Minibinder design review: a UBN2_3 domain-containing protein from Pentapetalae

Target sequence: MTNIKNWKFITLDIFGKNYLSWILDVKLHLSAKKLRHTIEEENIASNEERVTALIFLRHHIDDGLKYEYRTVENPLELWQNLNDRFEHLKVVVLPKALNDWSQLRLK

Starting binder, 86 residues: MSEEEKEERRARKDALFYRWYELADKVADLADKYPDLIPDSFYDLVSSVRNTKDLEEKLKKIKKLQKAIAKVEKKIKEDEEEDDDQ

Predicted starting complex, target first:
Amino acid sequence: MTNIKNWKFITLDIFGKNYLSWILDVKLHLSAKKLRHTIEEENIASNEERVTALIFLRHHIDDGLKYEYRTVENPLELWQNLNDRFEHLKVVVLPKALNDWSQLRLK
Amino acid sequence: MSEEEKEERRARKDALFYRWYELADKVADLADKYPDLIPDSFYDLVSSVRNTKDLEEKLKKIKKLQKAIAKVEKKIKEDEEEDDDQ
């Protein structure tokens, strides 16, 4: 049994609604499979490891995304393309709110 | 509810989400590099924070998770200092 049994894994939405959570789910599951290095830059992953990670990623993205990136055969490249596509969802629009809220305390 | 109150509640909810995300990402990295230092209770706490709707309760759990992570990070740093001895 993996240590992440209670961690729900949801397929990446075509519009990236769950993008941040999906990144986390991928990182945890690839680590549990000892495949985390396949999505890290300058990795020395074997072909078998890369294929395994690629299949995993493709099974956990929306069918529309799977089709759009159908020619990508490197898991790191797919990972980077998806991050580039949805990184606007990480826009630092909340750093002020995060700082202000953490100082105010919930009471 | 006024628009100002709606915005503040949304900002508080988002702030807790991003804080949780940062801590969960740290747990993911620690679990990858130091799996023996990450007890099953870490994953349960991370999941519990994610699923907690009450913002006060969620903040309490976030602080608990932060302390647990800091303890693991201190252990790692202590182990690295021992390895530097020649």

The target site is mostly helical. It offers a hydrophobic patch around Leu94, Leu98 and Trp101, a helix carrying Leu20, Leu24 and Leu28 beside the charged Asp25 and Lys27, and loop residues including Trp7 and Lys8. The starting binder lays its first helix across Trp101 and the leucines, forming salt bridges to target Lys27 and Arg36, while its second helix faces target Trp7, Asp25 and Leu28. All structures and binding effects here are computed predictions, not measurements. Changes always refer to the binder, and each mutant is built from and compared with the best design so far.

1. R12L+Y18K+D40P ranks lower than the starting design. No reliable pose emerges, so only the old contacts offer clues. In the first helix, Arg12 lay against target Trp101 and Tyr18 against target Leu20, Leu94 and Leu98; Asp40, in the second, was peripheral. A charged lysine among leucines is a plausible liability, though its effect is not isolated.

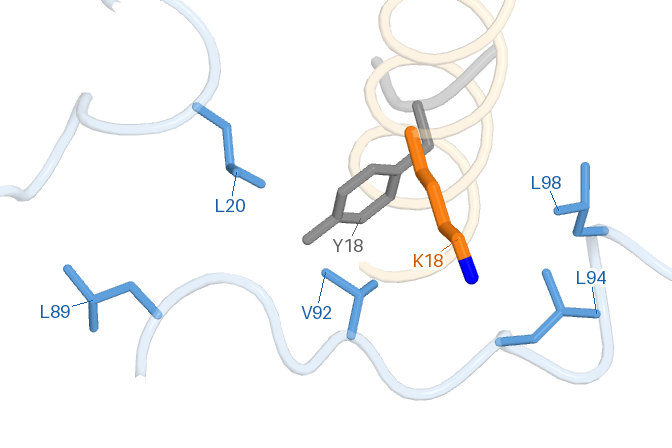
Y18K near target Leu20, Leu94 and Leu98, with the old side chain gray, the new one orange and target residues blue. These views use one predicted model apiece and draw its polar contacts as dashes; a bond that most other predictions lack is treated as absent in the text.

2. R12Y+D25E+S47Y is expected to enhance affinity and becomes the best design so far. Ser47, in the second helix, hydrogen-bonded to the backbone of target Asn6; Tyr47 instead rests against target Trp7 and Leu28 and hydrogen-bonds to target Asp25. Position 12 moves from target Trp101 to Leu104, and Glu25 preserves the salt bridge to target Lys27. The pose shifts, bringing binder Ala28 against target Lys27 and Ser31. Tyrosine seems well suited to the mixed greasy and polar surface facing position 47, but the changes share the credit.

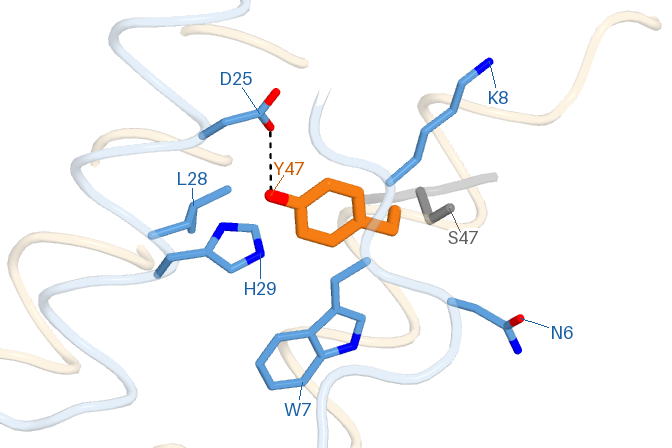
S47Y with target Asn6, Trp7, Asp25 and Leu28.

3. With Y21I+D29P+V46F, predicted affinity falls sharply, and the complex cannot be modelled with confidence. Tyr21 covered target Leu20 and Leu24 and hydrogen-bonded to the Leu20 backbone, Asp29 paired with target Arg36, and Val46 only grazed target Leu28. Isoleucine has no hydroxyl, and proline removes a charge while possibly distorting the first helix. Either could contribute.

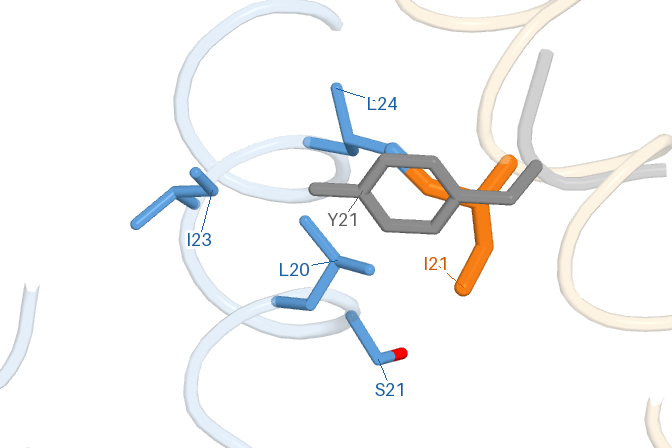
Y21I beside target Leu20, Ile23 and Leu24.

4. F17M+Y43F+Y47F ranks far lower, again without a dependable pose. Phe17 had no lasting target contact. In the second helix, Tyr43 and Tyr47 both lay on target Trp7 and Leu28, hydrogen-bonding to the target's Ala32 backbone and Asp25, respectively. Phenylalanine retains the rings, so the missing hydroxyls are the natural suspects.

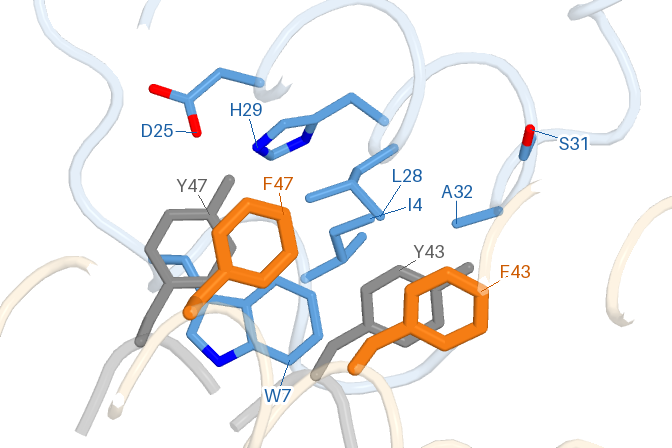
Y43F and Y47F with target Trp7, Asp25, Leu28 and Ala32.

5. Predicted binding is reduced for D40P+V46H+L59V. Pro40 gives up the contact Asp40 made with target Trp7. His46 settles against target Leu28 and Val59, in the third helix, against target Trp101, both firming up marginal contacts. However, the Glu25 salt bridge to target Lys27 and the Ala28 backbone hydrogen bond to target Ser31 disappear, and these losses may outweigh the added packing.

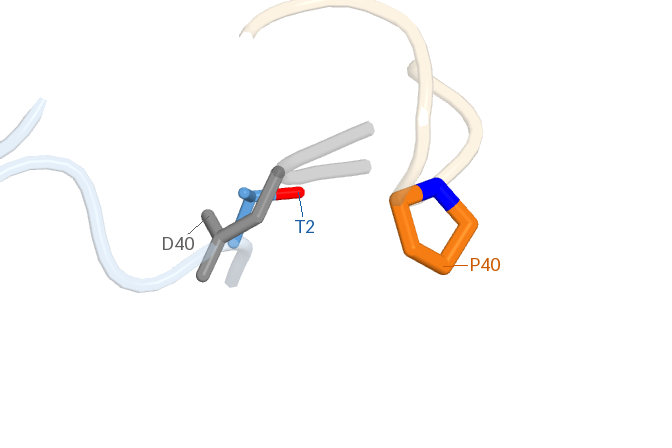
D40P near target Thr2, with the old binder superimposed on the new pose.

6. A11I is expected to reduce affinity. This first-helix position sits at the rim, where alanine brushed target Leu104 and isoleucine only brushes target Ala97. Some packing appears elsewhere, but Tyr21 loses its hydrogen bond to the backbone of target Leu20. The bulkier side chain may nudge the helix without burying much surface itself.

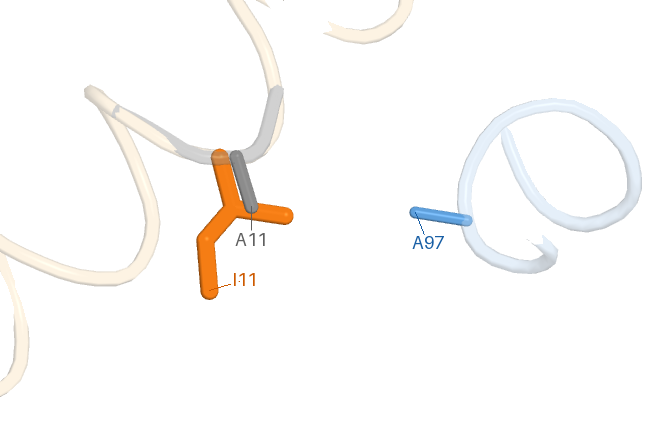
A11I near target Ala97, with the old binder overlaid on the new pose.

7. Predicted affinity rises with E3G+D14Q+P35S, which is carried forward. Positions 3 and 14 make no sustained target contact before or after. In the loop following the first helix, Pro35 had slight contact with target Lys34, and Ser35 now hydrogen-bonds to it. A small polar side chain suits a lysine neighbor, although removing negative charge at the other positions could also matter.

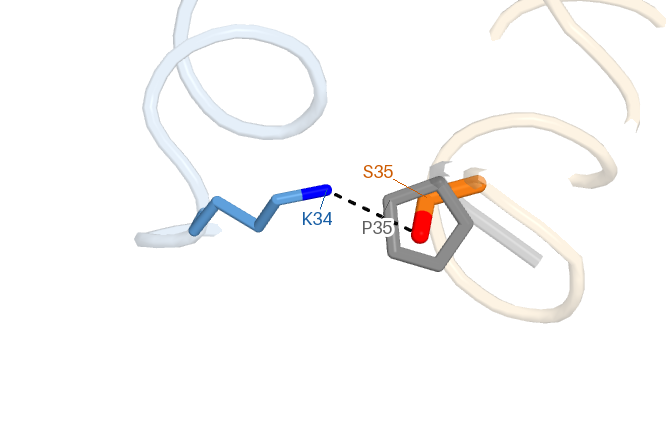
P35S beside target Lys34.

8. R19L+V27G+D40N ranks much lower. Leu19 reaches target Leu98, where Arg19 had lightly touched target Trp101. Gly27 abandons the valine's packing against target Leu28, and Asn40 only skims target Met1 and Thr2, whereas Asp40 rested on Thr2 and Trp7. The pose shifts, and Tyr21 and Ala28 lose hydrogen bonds to the target. Glycine could both leave a gap and loosen the first helix, but its share is unknown.

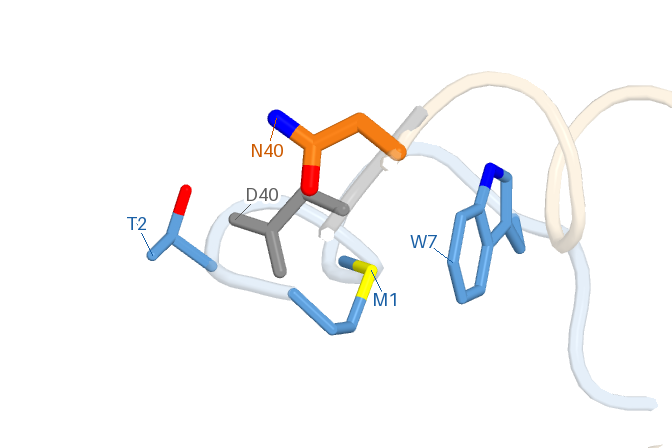
D40N with target Met1, Thr2 and Trp7.

9. Y21L alone causes a large fall in predicted affinity. Leucine still contacts target Leu20 and Leu24 but cannot hydrogen-bond to the Leu20 backbone. Contacts from binder Asp40 and Asp44 to target Trp7 also vanish. Hydrophobicity appears insufficient here; the tyrosine's reach and hydroxyl may help seat the whole binder.

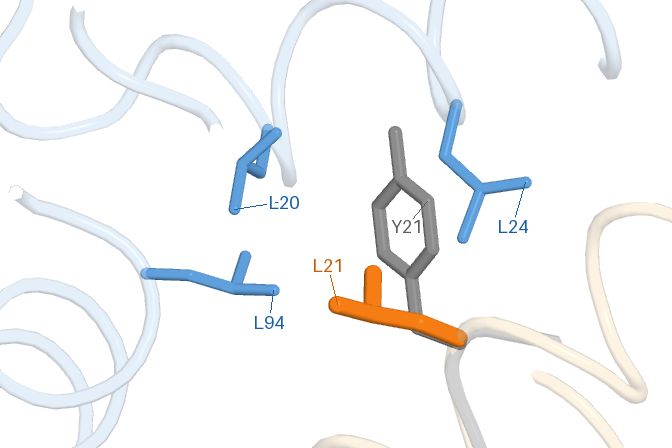
Y21L with target Leu20, Leu24 and Leu94, with the old binder superimposed on the new pose.

10. D85G leaves predicted binding essentially unchanged and is not kept. The position lies at the far end of the third helix, and neither residue engages the target, which fits the neutral result.

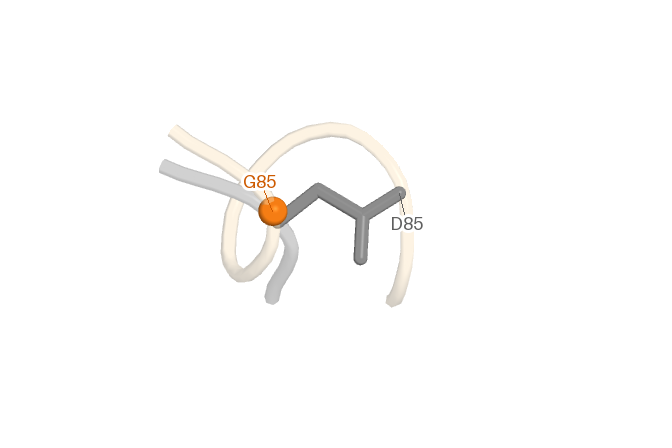
D85G, with no target residue near enough to draw.

11. Y18F+A31S+K63Q ranks lower. Tyr18 made light contact with target Leu20, Val93 and Leu94, while Phe18 grazes only Leu20. Binder position 31 stays marginally in touch with target Ser31, and position 63 remains off the interface. Binder Ala28 loses a backbone hydrogen bond to target Arg36. These modest differences do not single out a cause.

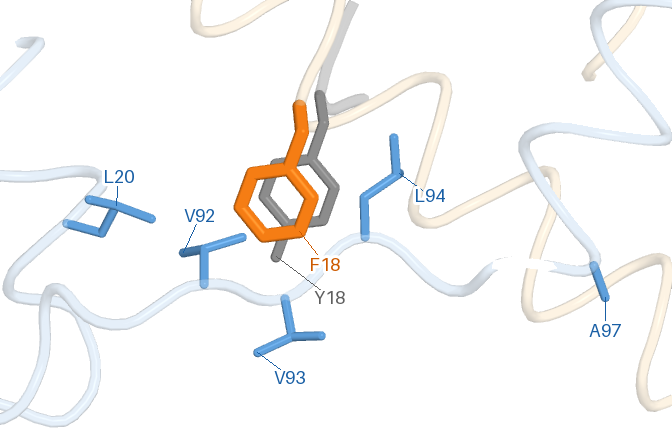
Y18F with target Leu20, Val93, Leu94 and Ala97.

12. Predicted binding is greatly improved by E22P, making this mutant the best design so far. Neither glutamate nor proline holds a target contact, and the gain seen at the interface is binder Ala15 meeting target Trp101. Proline usually disrupts helices, and here it might bend the first helix toward the hydrophobic patch. The contacts alone do not explain so large an effect.

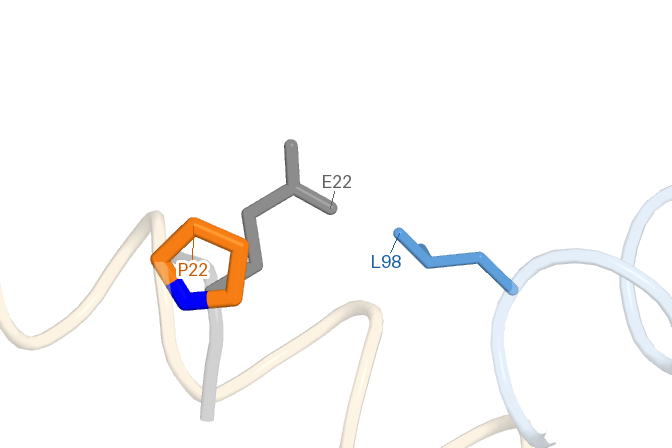
E22P near target Leu98.

13. Y21F+Y47D+Q66E is expected to reduce affinity substantially. Phe21 retains contact with target Leu20 but loses the backbone hydrogen bond and the contact with target Leu24. Asp47 still touches target Trp7, yet gives up the tyrosine's links to target Asp25, Leu28 and His29, and may be repelled by Asp25. Position 66 contacts nothing on the target. The pose shifts, and Tyr18 and Arg19 lose contacts with the hydrophobic patch.

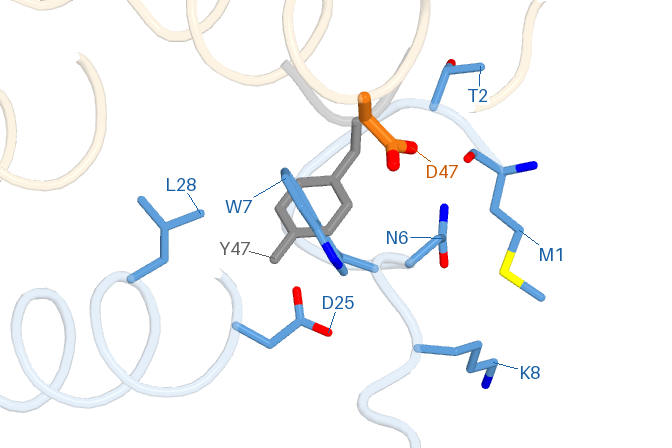
Y47D with target Trp7, Lys8, Asp25 and Leu28.

14. Y47F by itself ranks far lower. The ring stays against target Trp7 and Leu28, but the hydrogen bonds to target Asp25 and His29 are gone, and distant contacts such as Tyr12 with target Leu104 lapse. Since only a hydroxyl is removed, this is strong evidence that the polar tip matters. It could also account for much of the loss in mutant 4.

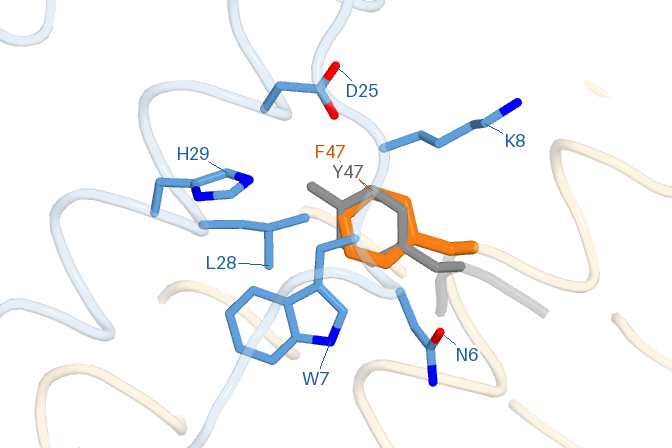
Y47F with target Trp7, Asp25, Leu28 and His29.

15. Predicted affinity holds about level with D32A, which is not adopted. Alanine keeps this first-helix position against target Arg36 and removes a negative charge close to target Glu40. That relief may be offset by Tyr12 leaving target Leu104 and Tyr43 losing its hydrogen bond to the backbone of target Leu28.

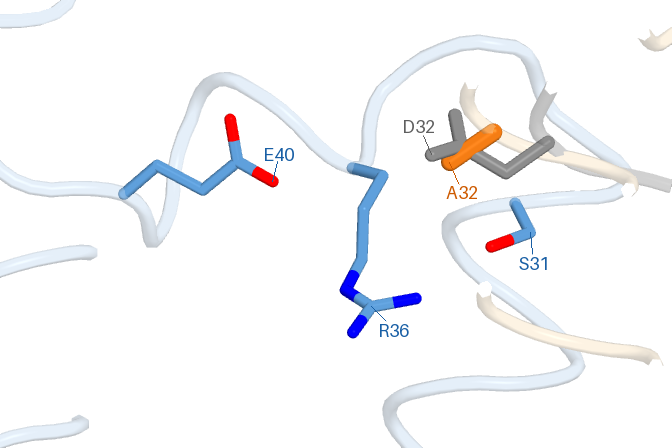
D32A with target Ser31, Arg36 and Glu40.

16. Y21L, now in the design containing Pro22, again ranks far lower. Leucine touches target Leu24 but loses both the packing and the hydrogen bond with target Leu20. New contacts from Tyr12 to target Arg105 and from Arg50 to target Ser21 apparently do not compensate. The preference for tyrosine thus holds in both backgrounds.

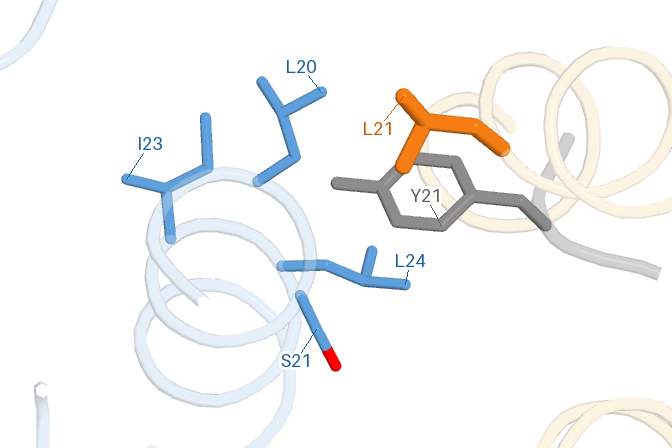
Y21L with target Leu20, Ser21 and Leu24.

17. Predicted affinity drops steeply with D29Y. The salt bridge to target Arg36 is lost, and the tyrosine finds no steady partner. Binder Tyr43 also loses its hydrogen bonds to the target backbone at Leu28 and Ala32. The charge pair probably secures this end of the interface.

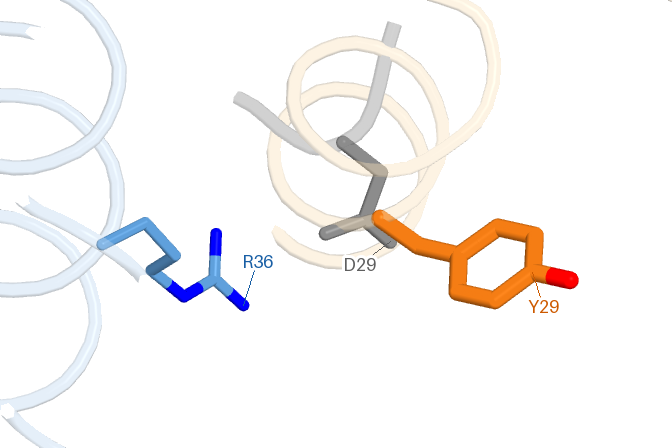
D29Y near target Arg36.

18. R19H strongly reduces predicted binding. Histidine keeps the arginine's contact with target Trp101 and adds a hydrogen bond to the backbone of target Leu98. Binder Ile62 also reaches Trp101, while Ala15 loses it. The contacts do not readily explain the drop. Arginine's long, positively charged side chain may suit the tryptophan ring better than a shorter, mostly neutral one.

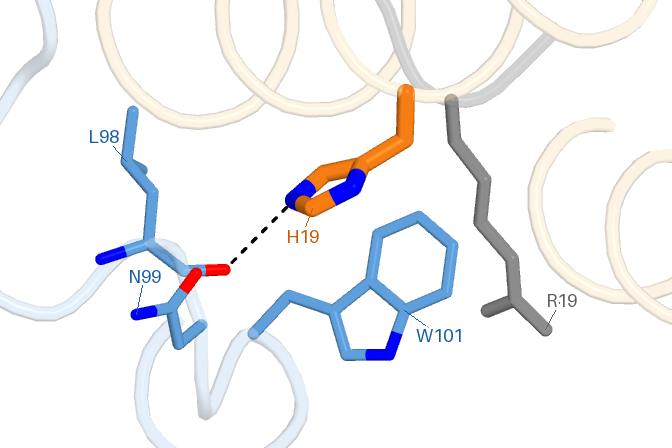
R19H with target Leu98, Asn99 and Trp101.

19. Y12H+D29N+D44E ranks lower. His12 moves to target Leu106, leaving Trp101 and Leu104, which the tyrosine covered. Asn29 hydrogen-bonds to target Arg36 in place of the salt bridge, and Glu44 touches target Thr2 instead of hydrogen-bonding to Trp7. Each change plausibly trades a useful interaction for a weaker one, but their effects cannot be separated.

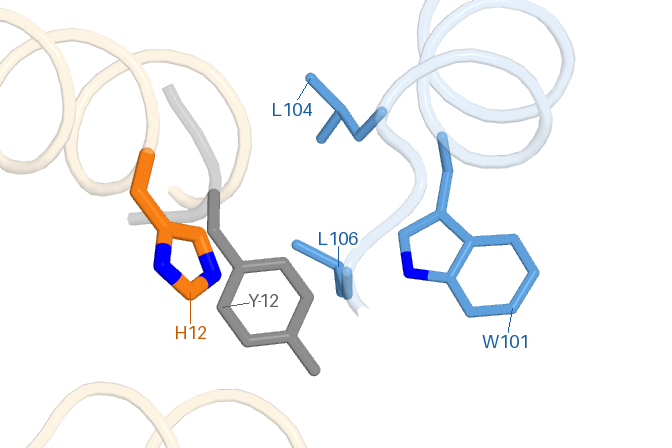
Y12H with target Trp101, Leu104 and Leu106.

The best design overall is mutant 12, carrying E3G+R12Y+D14Q+E22P+D25E+P35S+S47Y. It ranks far higher than the starting binder, and its interface is predicted with confidence.

Final sequence: MSGEEKEERRAYKQALFYRWYPLAEKVADLADKYSDLIPDSFYDLVYSVRNTKDLEEKLKKIKKLQKAIAKVEKKIKEDEEEDDDQ

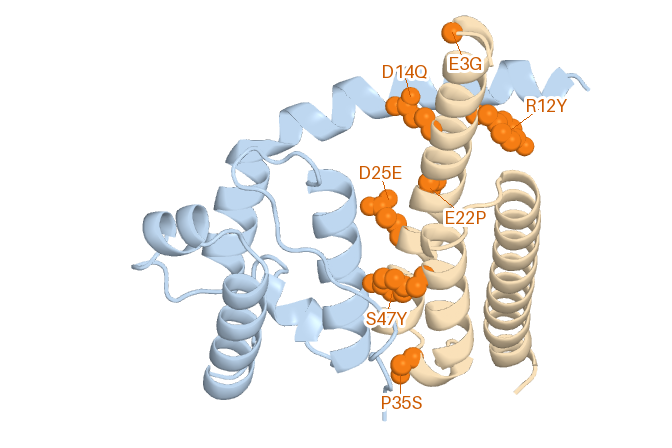
The final complex, with the target pale blue, the binder pale orange and side chains that differ from the start as orange spheres.

For this target, the predictions favor tyrosines that combine hydrophobic packing with hydrogen bonding. Binder Tyr21 covers target Leu20 and Leu24 while bonding to the backbone, and Tyr47 lies on target Trp7 and Leu28 while bonding to Asp25 and His29. Tyr43 plays a similar role at target Leu28 and Ala32, though it is never changed alone. Along the first helix, binder Tyr12, Ala15, Leu16 and Arg19 gather around target Trp101, and Tyr18, Trp20, Ala24 and Val27 supply nonpolar surface for the target's leucines. Arginine is preferred to histidine at 19, and proline to glutamate at 22, apparently through an indirect effect.

Around this core, the predictions favor complementary charge, most clearly binder Asp29 facing target Arg36. The best design also pairs binder Glu25 with target Lys27, Arg50 with target Asp25, and Ser35 with target Lys34. They argue against losing the tyrosine hydroxyl at 21 or 47, removing the acid at 29, or enlarging Ala11 to isoleucine. Replacing Asp40 also accompanies lower predicted affinity, though always alongside other changes. Positions 32 and 85 tolerate the smaller residues tried.